# Changing a minibinder against a nuclear transport factor 2 family protein

The target is a nuclear transport factor 2 family protein from Spartinivicinus.

Target sequence: MPAVNYEEILTTFKARYLSLNSHNLNQLSIMYTDNVVFIDPVNKFTNVASLQNYFEALYQNLTSCTFKFEEETYINPQGVATIPWQLTYSHLKLNGNQPIQLNGISLVKFLENGKAFYHQDYFDLGSMLYEHIPVLGYLVKKLKHNI

Starting binder sequence: SESEAEAERILQKNIAKLEKAETIDELDEVVAEFLEEMEESGNGDNFETNLRLLIPAIRRVEAILLAPN

Predicted complex (target, then binder):
């Protein structure tokens, strides 16, 4: 019985992510199991259908979205991957549509068939959102100093 | 107290404005007005009231960013 090639699964997964746009978000059902658990700092989804709805709403207003995957990507024999990345994006309604860049890392767990059943993103919300909203960002900073 | 009642009025007024903001700039102007009003009323360091504005502000940011253009 041939061994599962998790390196190839990871390479394919990253390539699909690089190809995502507002017109091909049905690819999420190829990338994830129907009952995937997907978590980021502000959201949690427990099925691919709700994840796709979220991506559709998000991508509708993005004018650019580019991931760069770091070389320190790792996947173990159990199909658990750590994927450091850099994201550069522009949004019609934020930062005057100027690019925003942030770093993050994803923890992704794969089945042997190549679909992910767990995906958690770790990144700084300030780098993504609050730093680009001047007065709200100041309020957040003020509250952090009072803690 | 009278100061706490005024902070509550400032908070509720500005929450209502936040819920109607349609752009990030409009939302940020409401936050600026809130902070100015709190400072003028002697409530600039009122941690609880400042925190209570933050949650609806964050929720409104997400709503604006996800809404159709």
């Amino acid at each position: 019985m041939p061994a599962v090639n998790y390196e190839e699964i990871l390479t394919t997964f990253k390539a699909r992510y690089l190809s995502l746009n507002s017109h091909n978000l049905n690819q999420l059902s190829i990338m994830y199991t129907d009952n995937v658990v997907f978590i980021d700092p502000v959201n949690k989804f427990t099925n691919v259908a709700s994840l796709q709805n979220y991506f559709e709403a998000l991508y509708q207003n993005l004018t650019s979205c580019t991931f760069k995957f770091e070389e320190e990507t790792y996947i173990n024999p159990q199909g658990v991957a750590t994927i450091p990345w850099q994201l550069t994006y522009s949004h019609l309604k934020l930062n005057g549509n100027q690019p925003i860049q942030l770093n993050g890392i994803s923890l992704v767990k794969f089945l042997e068939n190549g679909k992910a059943f767990y995906h958690q993103d770790y990144f700084d919300l300030g780098s993504m959102l609050y730093e680009h909203i001047p007065v709200l960002g100041y309020l957040v900073k003020k509250l952090k100093h009072n803690i | 107290s009278e100061s706490e009642a005024e902070a509550e009025r400032i908070l509720q007024k500005n929450i209502a404005k936040l819920e109607k903001a349609e752009t990030i700039d409009e939302l940020d102007e409401v936050v600026a007005e809130f902070l100015e009003e709190m400072e003028e009323s002697g409530n600039g360091d009122n941690f609880e009231t400042n925190l209570r504005l933050l949650i609806p502000a964050i929720r409104r940011v997400e709503a604006i960013l996800l809404a159709p253009n």

Every structure and outcome here is a computed prediction, not a laboratory measurement.

## 1. Asn69→Arg

The binder's last residue, Asn69, lies in a loop against target Leu92. Would Asn69→Arg make the binder better?

Probably not; it looks worse, so the starting sequence remains the working design. Arginine keeps the contact and adds a hydrogen bond to the backbone of target Gln60. Holding such a flexible side chain still may cost more than that bond returns.

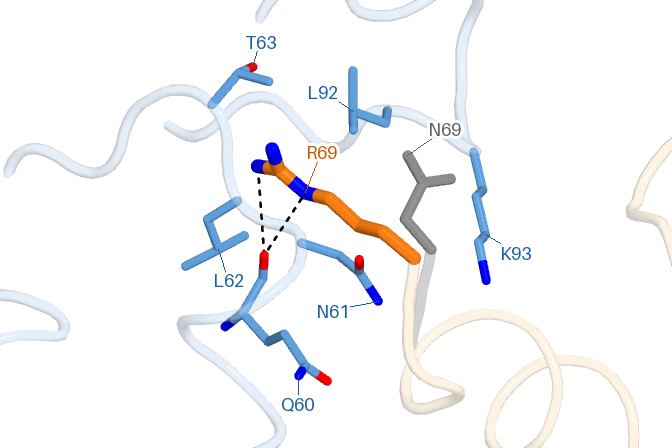
Asn69→Arg, with the old side chain gray, the new one orange, and target residues including Gln60 and Leu92 blue. Here and below, any dashes link polar atoms that lie close in one sampled model; the description keeps to bonds found in a majority of the models.

## 2. Val61→Ala

Val61, on binder helix 3, rests against target Ile133. Does Val61→Ala leave predicted affinity intact?

No, it drops. Alanine only grazes target Leu129 and Ile133. Although binder Leu65 gains contact with target Leu94, removing two methyl groups probably leaves this hydrophobic spot underfilled.

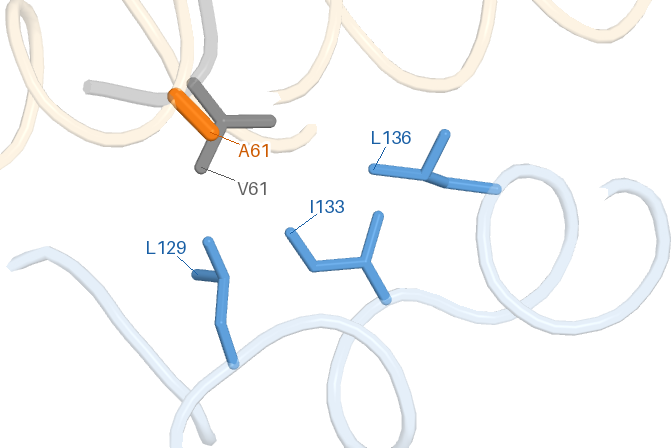
Val61→Ala beside target Leu129, Ile133 and Leu136.

## 3. Val31→Ala

Val31, on binder helix 2, touches Val135 and Leu136 of a target helix. Which way does Val31→Ala shift predicted affinity?

Downward; it likely drops. Alanine reaches only target Val135. Elsewhere, binder Leu51 meets target Leu143 and binder Leu54 meets target Leu136, but these gains apparently cannot replace the packing lost at position 31.

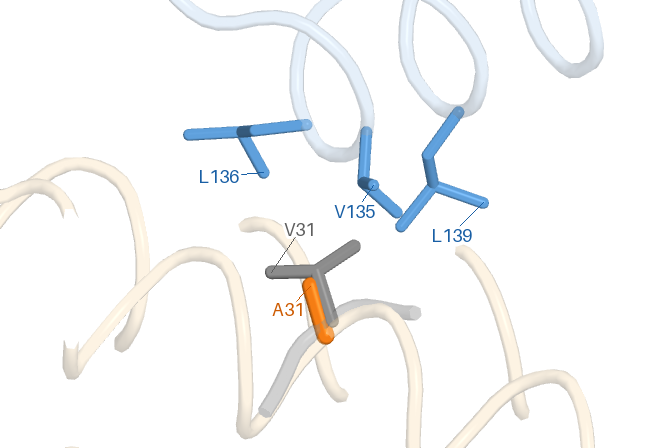
Val31→Ala beside target Val135, Leu136 and Leu139.

## 4. Val31→Ile

Binder Val31 sits against target Val135 and Leu136. Does Val31→Ile raise predicted binding?

It does, and this candidate becomes the working design. Isoleucine keeps both partners, while binder Val61 gains contact with target Leu129. One extra carbon probably fills the hydrophobic space more snugly while preserving valine's branching next to the backbone.

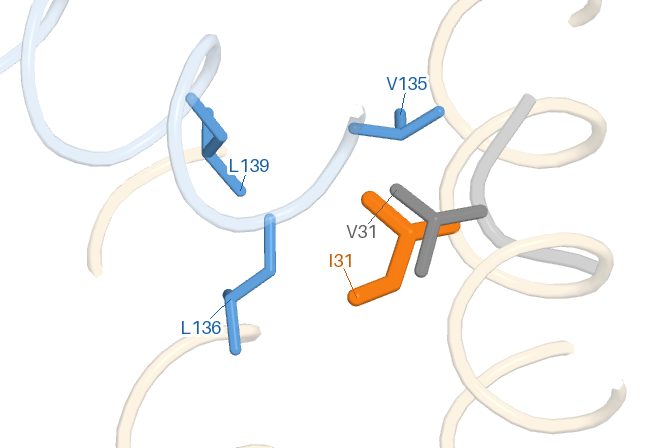
Val31→Ile with target Val135, Leu136 and Leu139.

## 5. Ile31→Phe

Binder Ile31 now covers target Val135 and Leu136. Would Ile31→Phe make the binder better?

Probably not; it looks far worse, and isoleucine stays. The ring touches target Leu136 and Leu139 but leaves Val135. Binder Val61 and Leu65 gain contacts, whereas binder Leu35, Gly44 and Phe47 lose theirs with target Tyr138, Lys142 and Asn146, respectively. This suggests that the ring is too bulky and shifts the binder on the target helix.

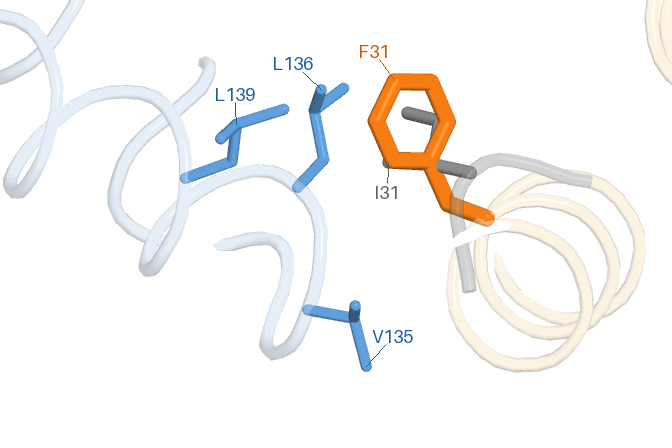
Ile31→Phe near target Val135, Leu136 and Leu139.

## 6. Leu66→Arg

At the end of binder helix 3, Leu66 nestles against target Tyr54, Ala57 and Leu58. Does Leu66→Arg leave modelled affinity intact?

No, it falls. Arginine retains only target Tyr54, and binder Glu62 loses a hydrogen bond to target Asn43. A charged side chain seems poorly suited to this largely nonpolar patch.

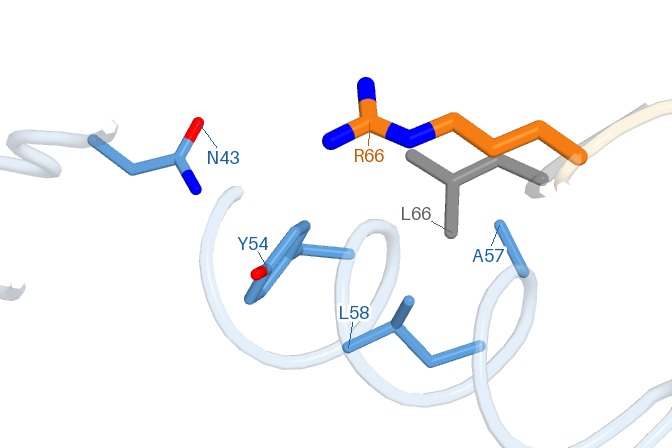
Leu66→Arg with target Asn43, Tyr54, Ala57 and Leu58.

## 7. Ala32→Asn

Ala32, on binder helix 2, touches target Val135. In which direction does Ala32→Asn move expected affinity?

Downward; it likely weakens. Asparagine still touches target Val135, but the bond from binder Glu62 to target Asn43 disappears. A polar amide may be a poorer neighbour for valine, and asparagine generally supports helices less well than alanine.

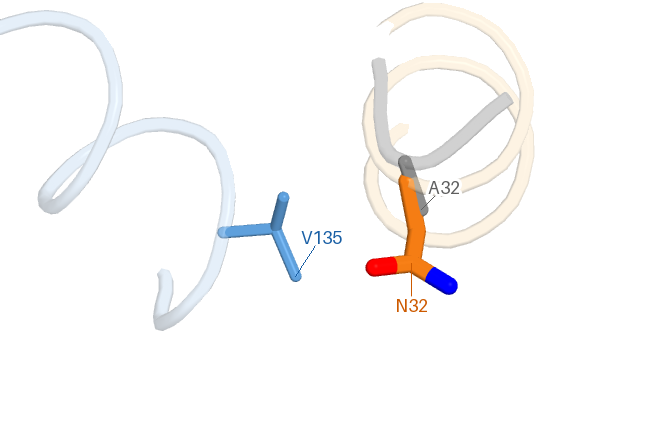
Ala32→Asn beside target Val135.

## 8. Ile24→Phe

Ile24, on binder helix 2, leans on target Ile133. Does Ile24→Phe strengthen predicted binding?

It doesn't; it lowers it sharply. Phenylalanine keeps that contact and also reaches target Lys93 and Leu94, while binder Leu65 stops packing against Lys93. The ring may crowd a target loop that helix 3 already uses, so touching more residues need not mean fitting better.

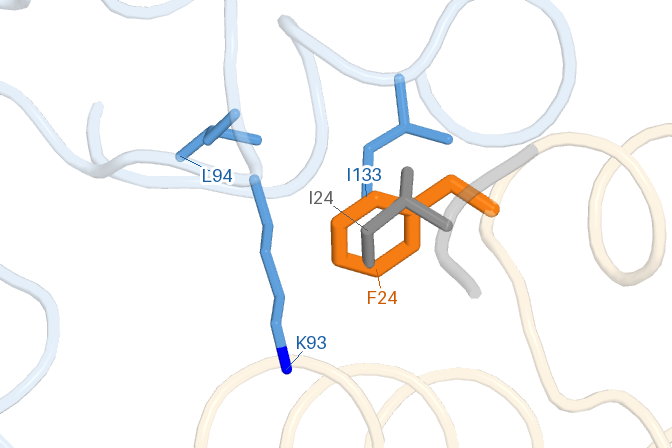
Ile24→Phe with target Lys93, Leu94 and Ile133.

## 9. Asp28→His

Asp28, on binder helix 2, touches target Ile133, Pro134 and Val135 and forms hydrogen bonds with the backbone of Val135 and Leu136. Would Asp28→His improve the binder?

Probably not; it looks far worse, and the binder cannot be placed reliably. Aspartate likely caps the start of the target helix, where exposed backbone NH groups welcome a compact, negatively charged acceptor. A larger, mostly neutral histidine would imitate that poorly.

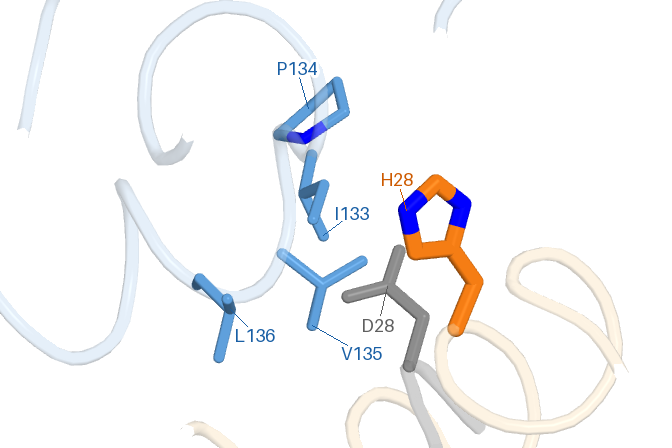
Asp28→His with target Ile133, Pro134, Val135 and Leu136.

## 10. Leu65→Ile

Leu65, on binder helix 3, lies against target His91 and Lys93, and its backbone forms hydrogen bonds with target Asn61 and His91. Does Leu65→Ile preserve predicted affinity?

No, it drops steeply. Only the packing against target His91 survives. The two side chains match in size and are similarly hydrophobic, so leucine's shape, with its branch farther from the backbone, is probably what matters.

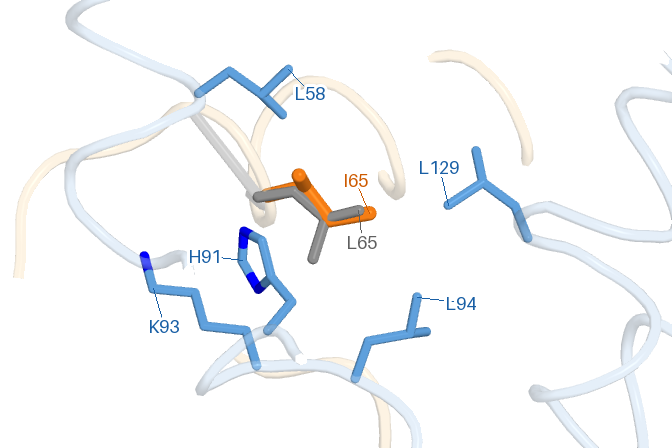
Leu65→Ile near target His91, Lys93 and Leu94.

## 11. Leu27→Gln

Leu27, on binder helix 2, makes no lasting contact with the target. Which way does Leu27→Gln shift computed affinity?

Downward; it likely drops. Glutamine brushes target Ile133 and Leu136, and neighbouring binder Asp28 loses contact with target Pro134. Leucine may support the binder's own packing, keeping the interface residues in position.

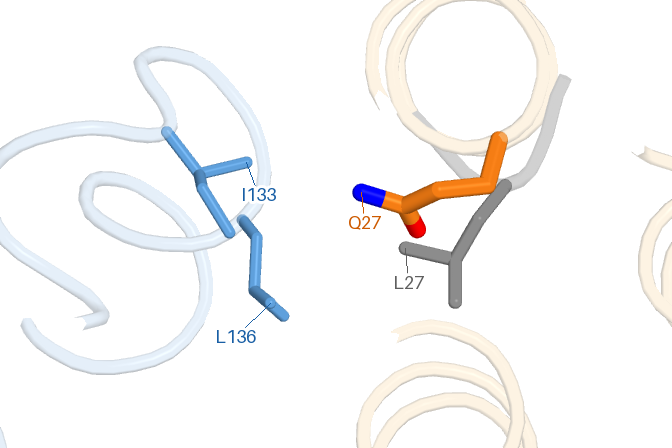
Leu27→Gln near target Ile133 and Leu136.

## 12. Asp28→Trp

Binder Asp28 lies along target Ile133 to Val135, bonding to the backbone of Val135 and Leu136. Does Asp28→Trp raise modelled binding?

It doesn't; it lowers it greatly. No dependable arrangement of the complex emerges, so the new contacts are unknown. Tryptophan offers ample hydrophobic surface, but presumably this cannot replace a side chain that accepts those hydrogen bonds.

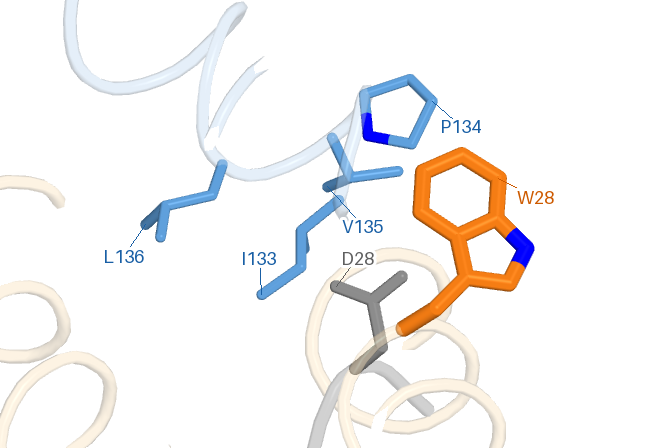
Asp28→Trp beside target Ile133 through Leu136.

## 13. Asp28→Gly

The same binder Asp28 packs and hydrogen-bonds along target Ile133 to Leu136. Would Asp28→Gly make the binder better?

Probably not; it looks far worse, and its placement is again uncertain. Glycine adds no bulk, so crowding alone cannot explain the results here. All three replacements remove the carboxylate, the likeliest shared cause, though glycine may also loosen the helix.

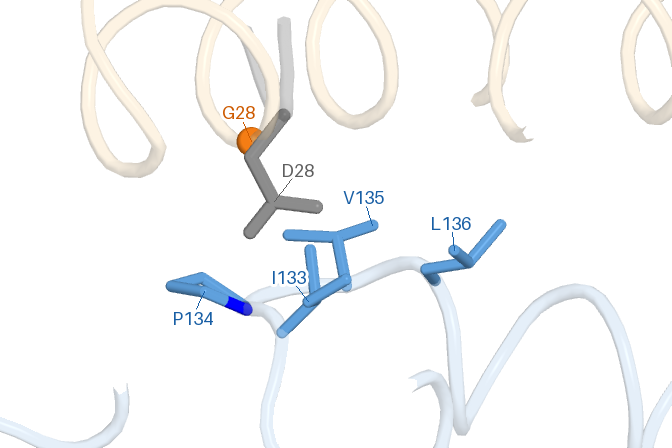
Asp28→Gly with target Ile133 through Leu136.

## 14. Leu66→Gln

Binder Leu66 covers target Tyr54, Ala57 and Leu58. Does Leu66→Gln leave expected affinity intact?

No, it declines. Glutamine finds no consistent partner on the target, and binder Glu62 loses its bond to target Asn43. Since neutral glutamine and charged arginine both fare worse, the common problem is probably lost hydrophobic packing.

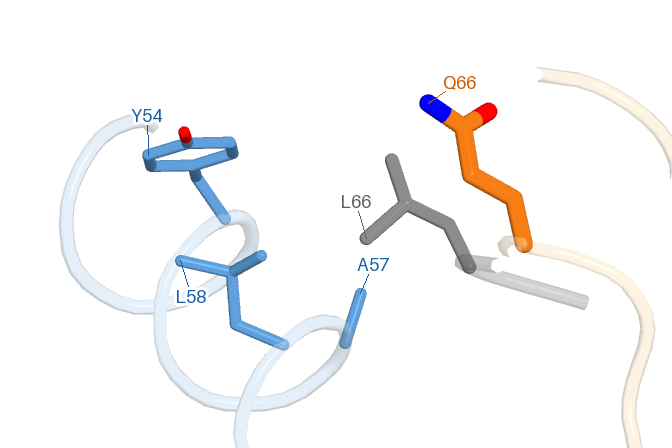
Leu66→Gln beside target Tyr54, Ala57 and Leu58.

## 15. Asn50→His

Asn50, on binder helix 3, touches target Leu139 and Leu143. In which direction does Asn50→His move predicted affinity?

Neither; it is likely about the same, and the working design keeps asparagine. Histidine holds on to target Leu139 and trades Leu143 for Lys142. The exchange appears roughly even, suggesting some tolerance at this position.

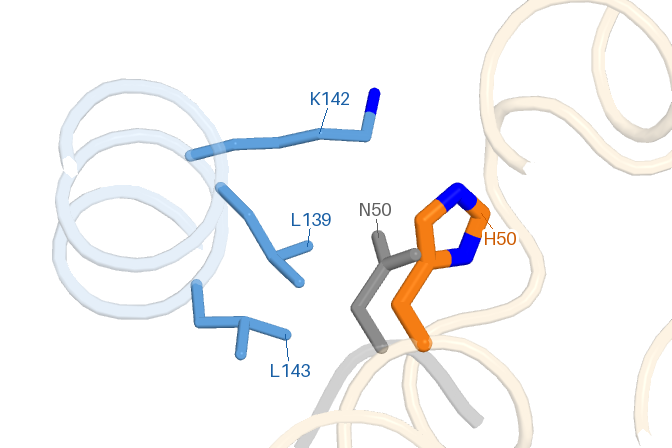
Asn50→His with target Leu139, Lys142 and Leu143.

## 16. Leu27→Ile

Binder Leu27 has no regular partner on the target. Does Leu27→Ile increase computed binding?

It doesn't; it lowers it. Isoleucine also lacks a steady partner, yet the backbones of binder Leu65 and Ala67 lose hydrogen bonds to target Asn61 and Lys93, respectively. As with glutamine, the effect looks indirect, perhaps passing through the packing between the binder's helices.

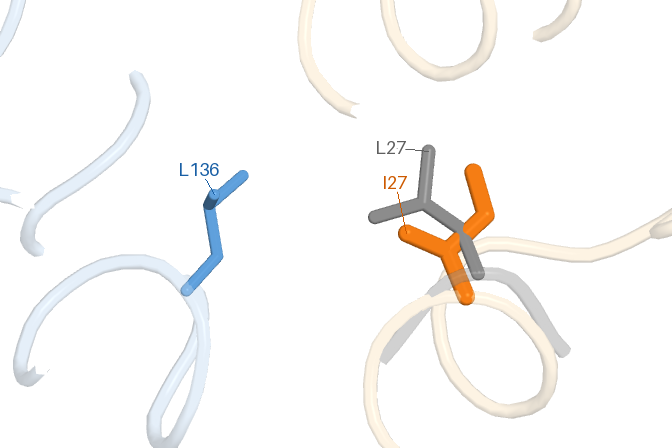
Leu27→Ile near target Leu136.

## 17. Leu65→Thr

Binder Leu65 meets target His91 and Lys93, with backbone hydrogen bonds to target Asn61 and His91. Would Leu65→Thr improve the binder?

Probably not; it looks far worse. Threonine keeps both bonds and touches target His91, but exchanges Lys93 for Leu94. The backbone bonds therefore seem insufficient on their own. Like isoleucine, threonine branches next to the backbone and misses target Lys93, again pointing to leucine's shape and reach.

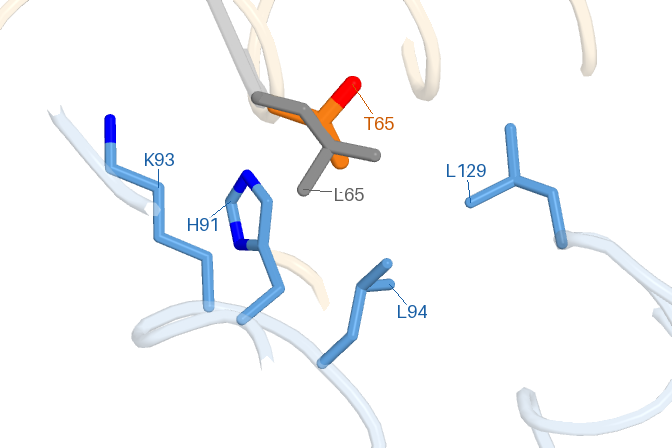
Leu65→Thr with target His91, Lys93, Leu94 and Leu129.

## 18. Glu62→Leu

Glu62, on binder helix 3, forms a hydrogen bond with target Asn43. Does Glu62→Leu leave predicted affinity where it is?

No, it actually increases, and this candidate becomes the working design. Leucine gives up the bond and settles against target Val42 and Leu129. Covering these nonpolar side chains is probably worth more than a hydrogen bond for which water competes.

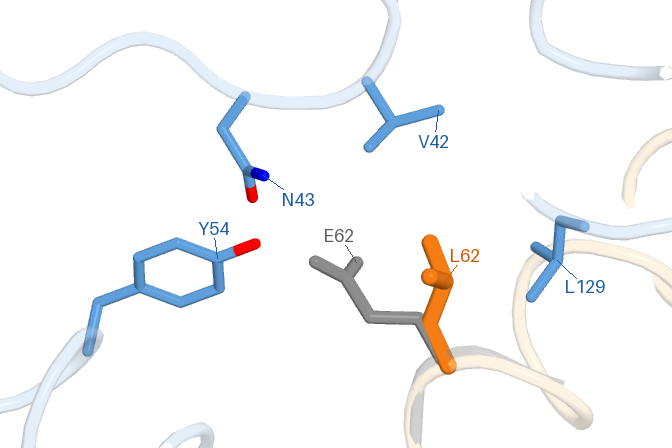
Glu62→Leu with target Val42, Asn43, Tyr54 and Leu129.

## 19. Leu65→Gln

Binder Leu65 now touches target His91, Lys93 and Leu94, and its backbone bonds to His91. Which way does Leu65→Gln shift modelled affinity?

Downward; it likely drops a long way, so leucine stays. The complex is too uncertain for its contacts to explain why. Glutamine has enough length, but its polar end presumably cannot stand in for leucine's forked, nonpolar tip.

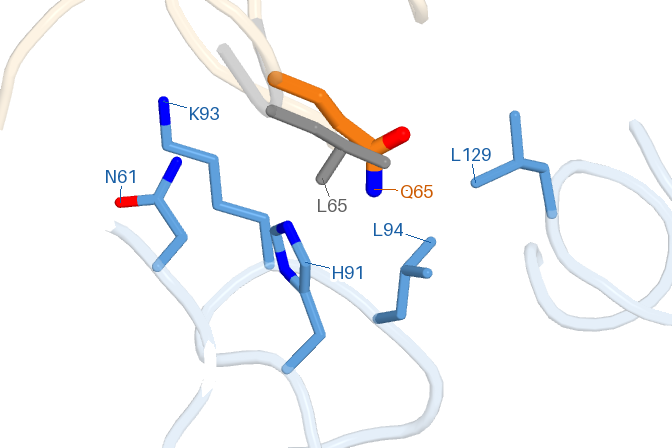
Leu65→Gln near target Asn61, His91, Lys93 and Leu94.

## What this target wants from a binder

The best design carries Val31→Ile/Glu62→Leu. It is predicted to be far better than the start, and its interface is modelled with confidence.

Final binder sequence: SESEAEAERILQKNIAKLEKAETIDELDEVIAEFLEEMEESGNGDNFETNLRLLIPAIRRVLAILLAPN

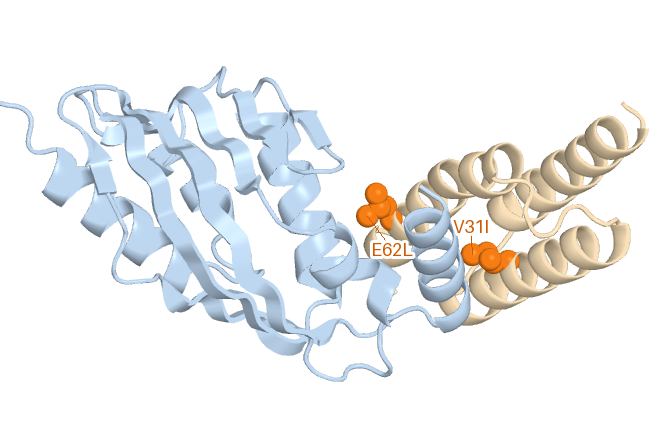
The whole final complex, with the target pale blue, the binder pale orange and the side chains of Val31→Ile/Glu62→Leu as orange spheres.

The predictions favor a mostly hydrophobic interface with a precisely placed polar anchor. On binder helix 2, that anchor is Asp28, which bonds to the backbone of target Val135 and Leu136. Nearby, binder position 31 prefers isoleucine to valine, with alanine apparently too small and phenylalanine too large. Binder Ile24 and Ala32 complete this patch, and Leu27 seems to support it indirectly.

On binder helix 3, the predictions favor Val61 against target Ile133, Leu62 against target Val42 and Leu129, and Leu66 against target Tyr54, Ala57 and Leu58. Binder Leu65, beside target His91, Lys93 and Leu94, is especially demanding, since even isoleucine fares far worse. Binder position 50 accepts asparagine or histidine. Binder Leu35, Phe47, Leu51, Leu54 and Ile58 add hydrophobic contacts, though no candidate tests them.

The predictions argue against removing the binder's carboxylate at 28, placing phenylalanine at 24 or 31, shrinking 31 or 61, putting polar side chains at 32 or 66, and replacing leucine at 27 or 65. Around the aspartate anchor, they favor aliphatic side chains whose size and branching match each site.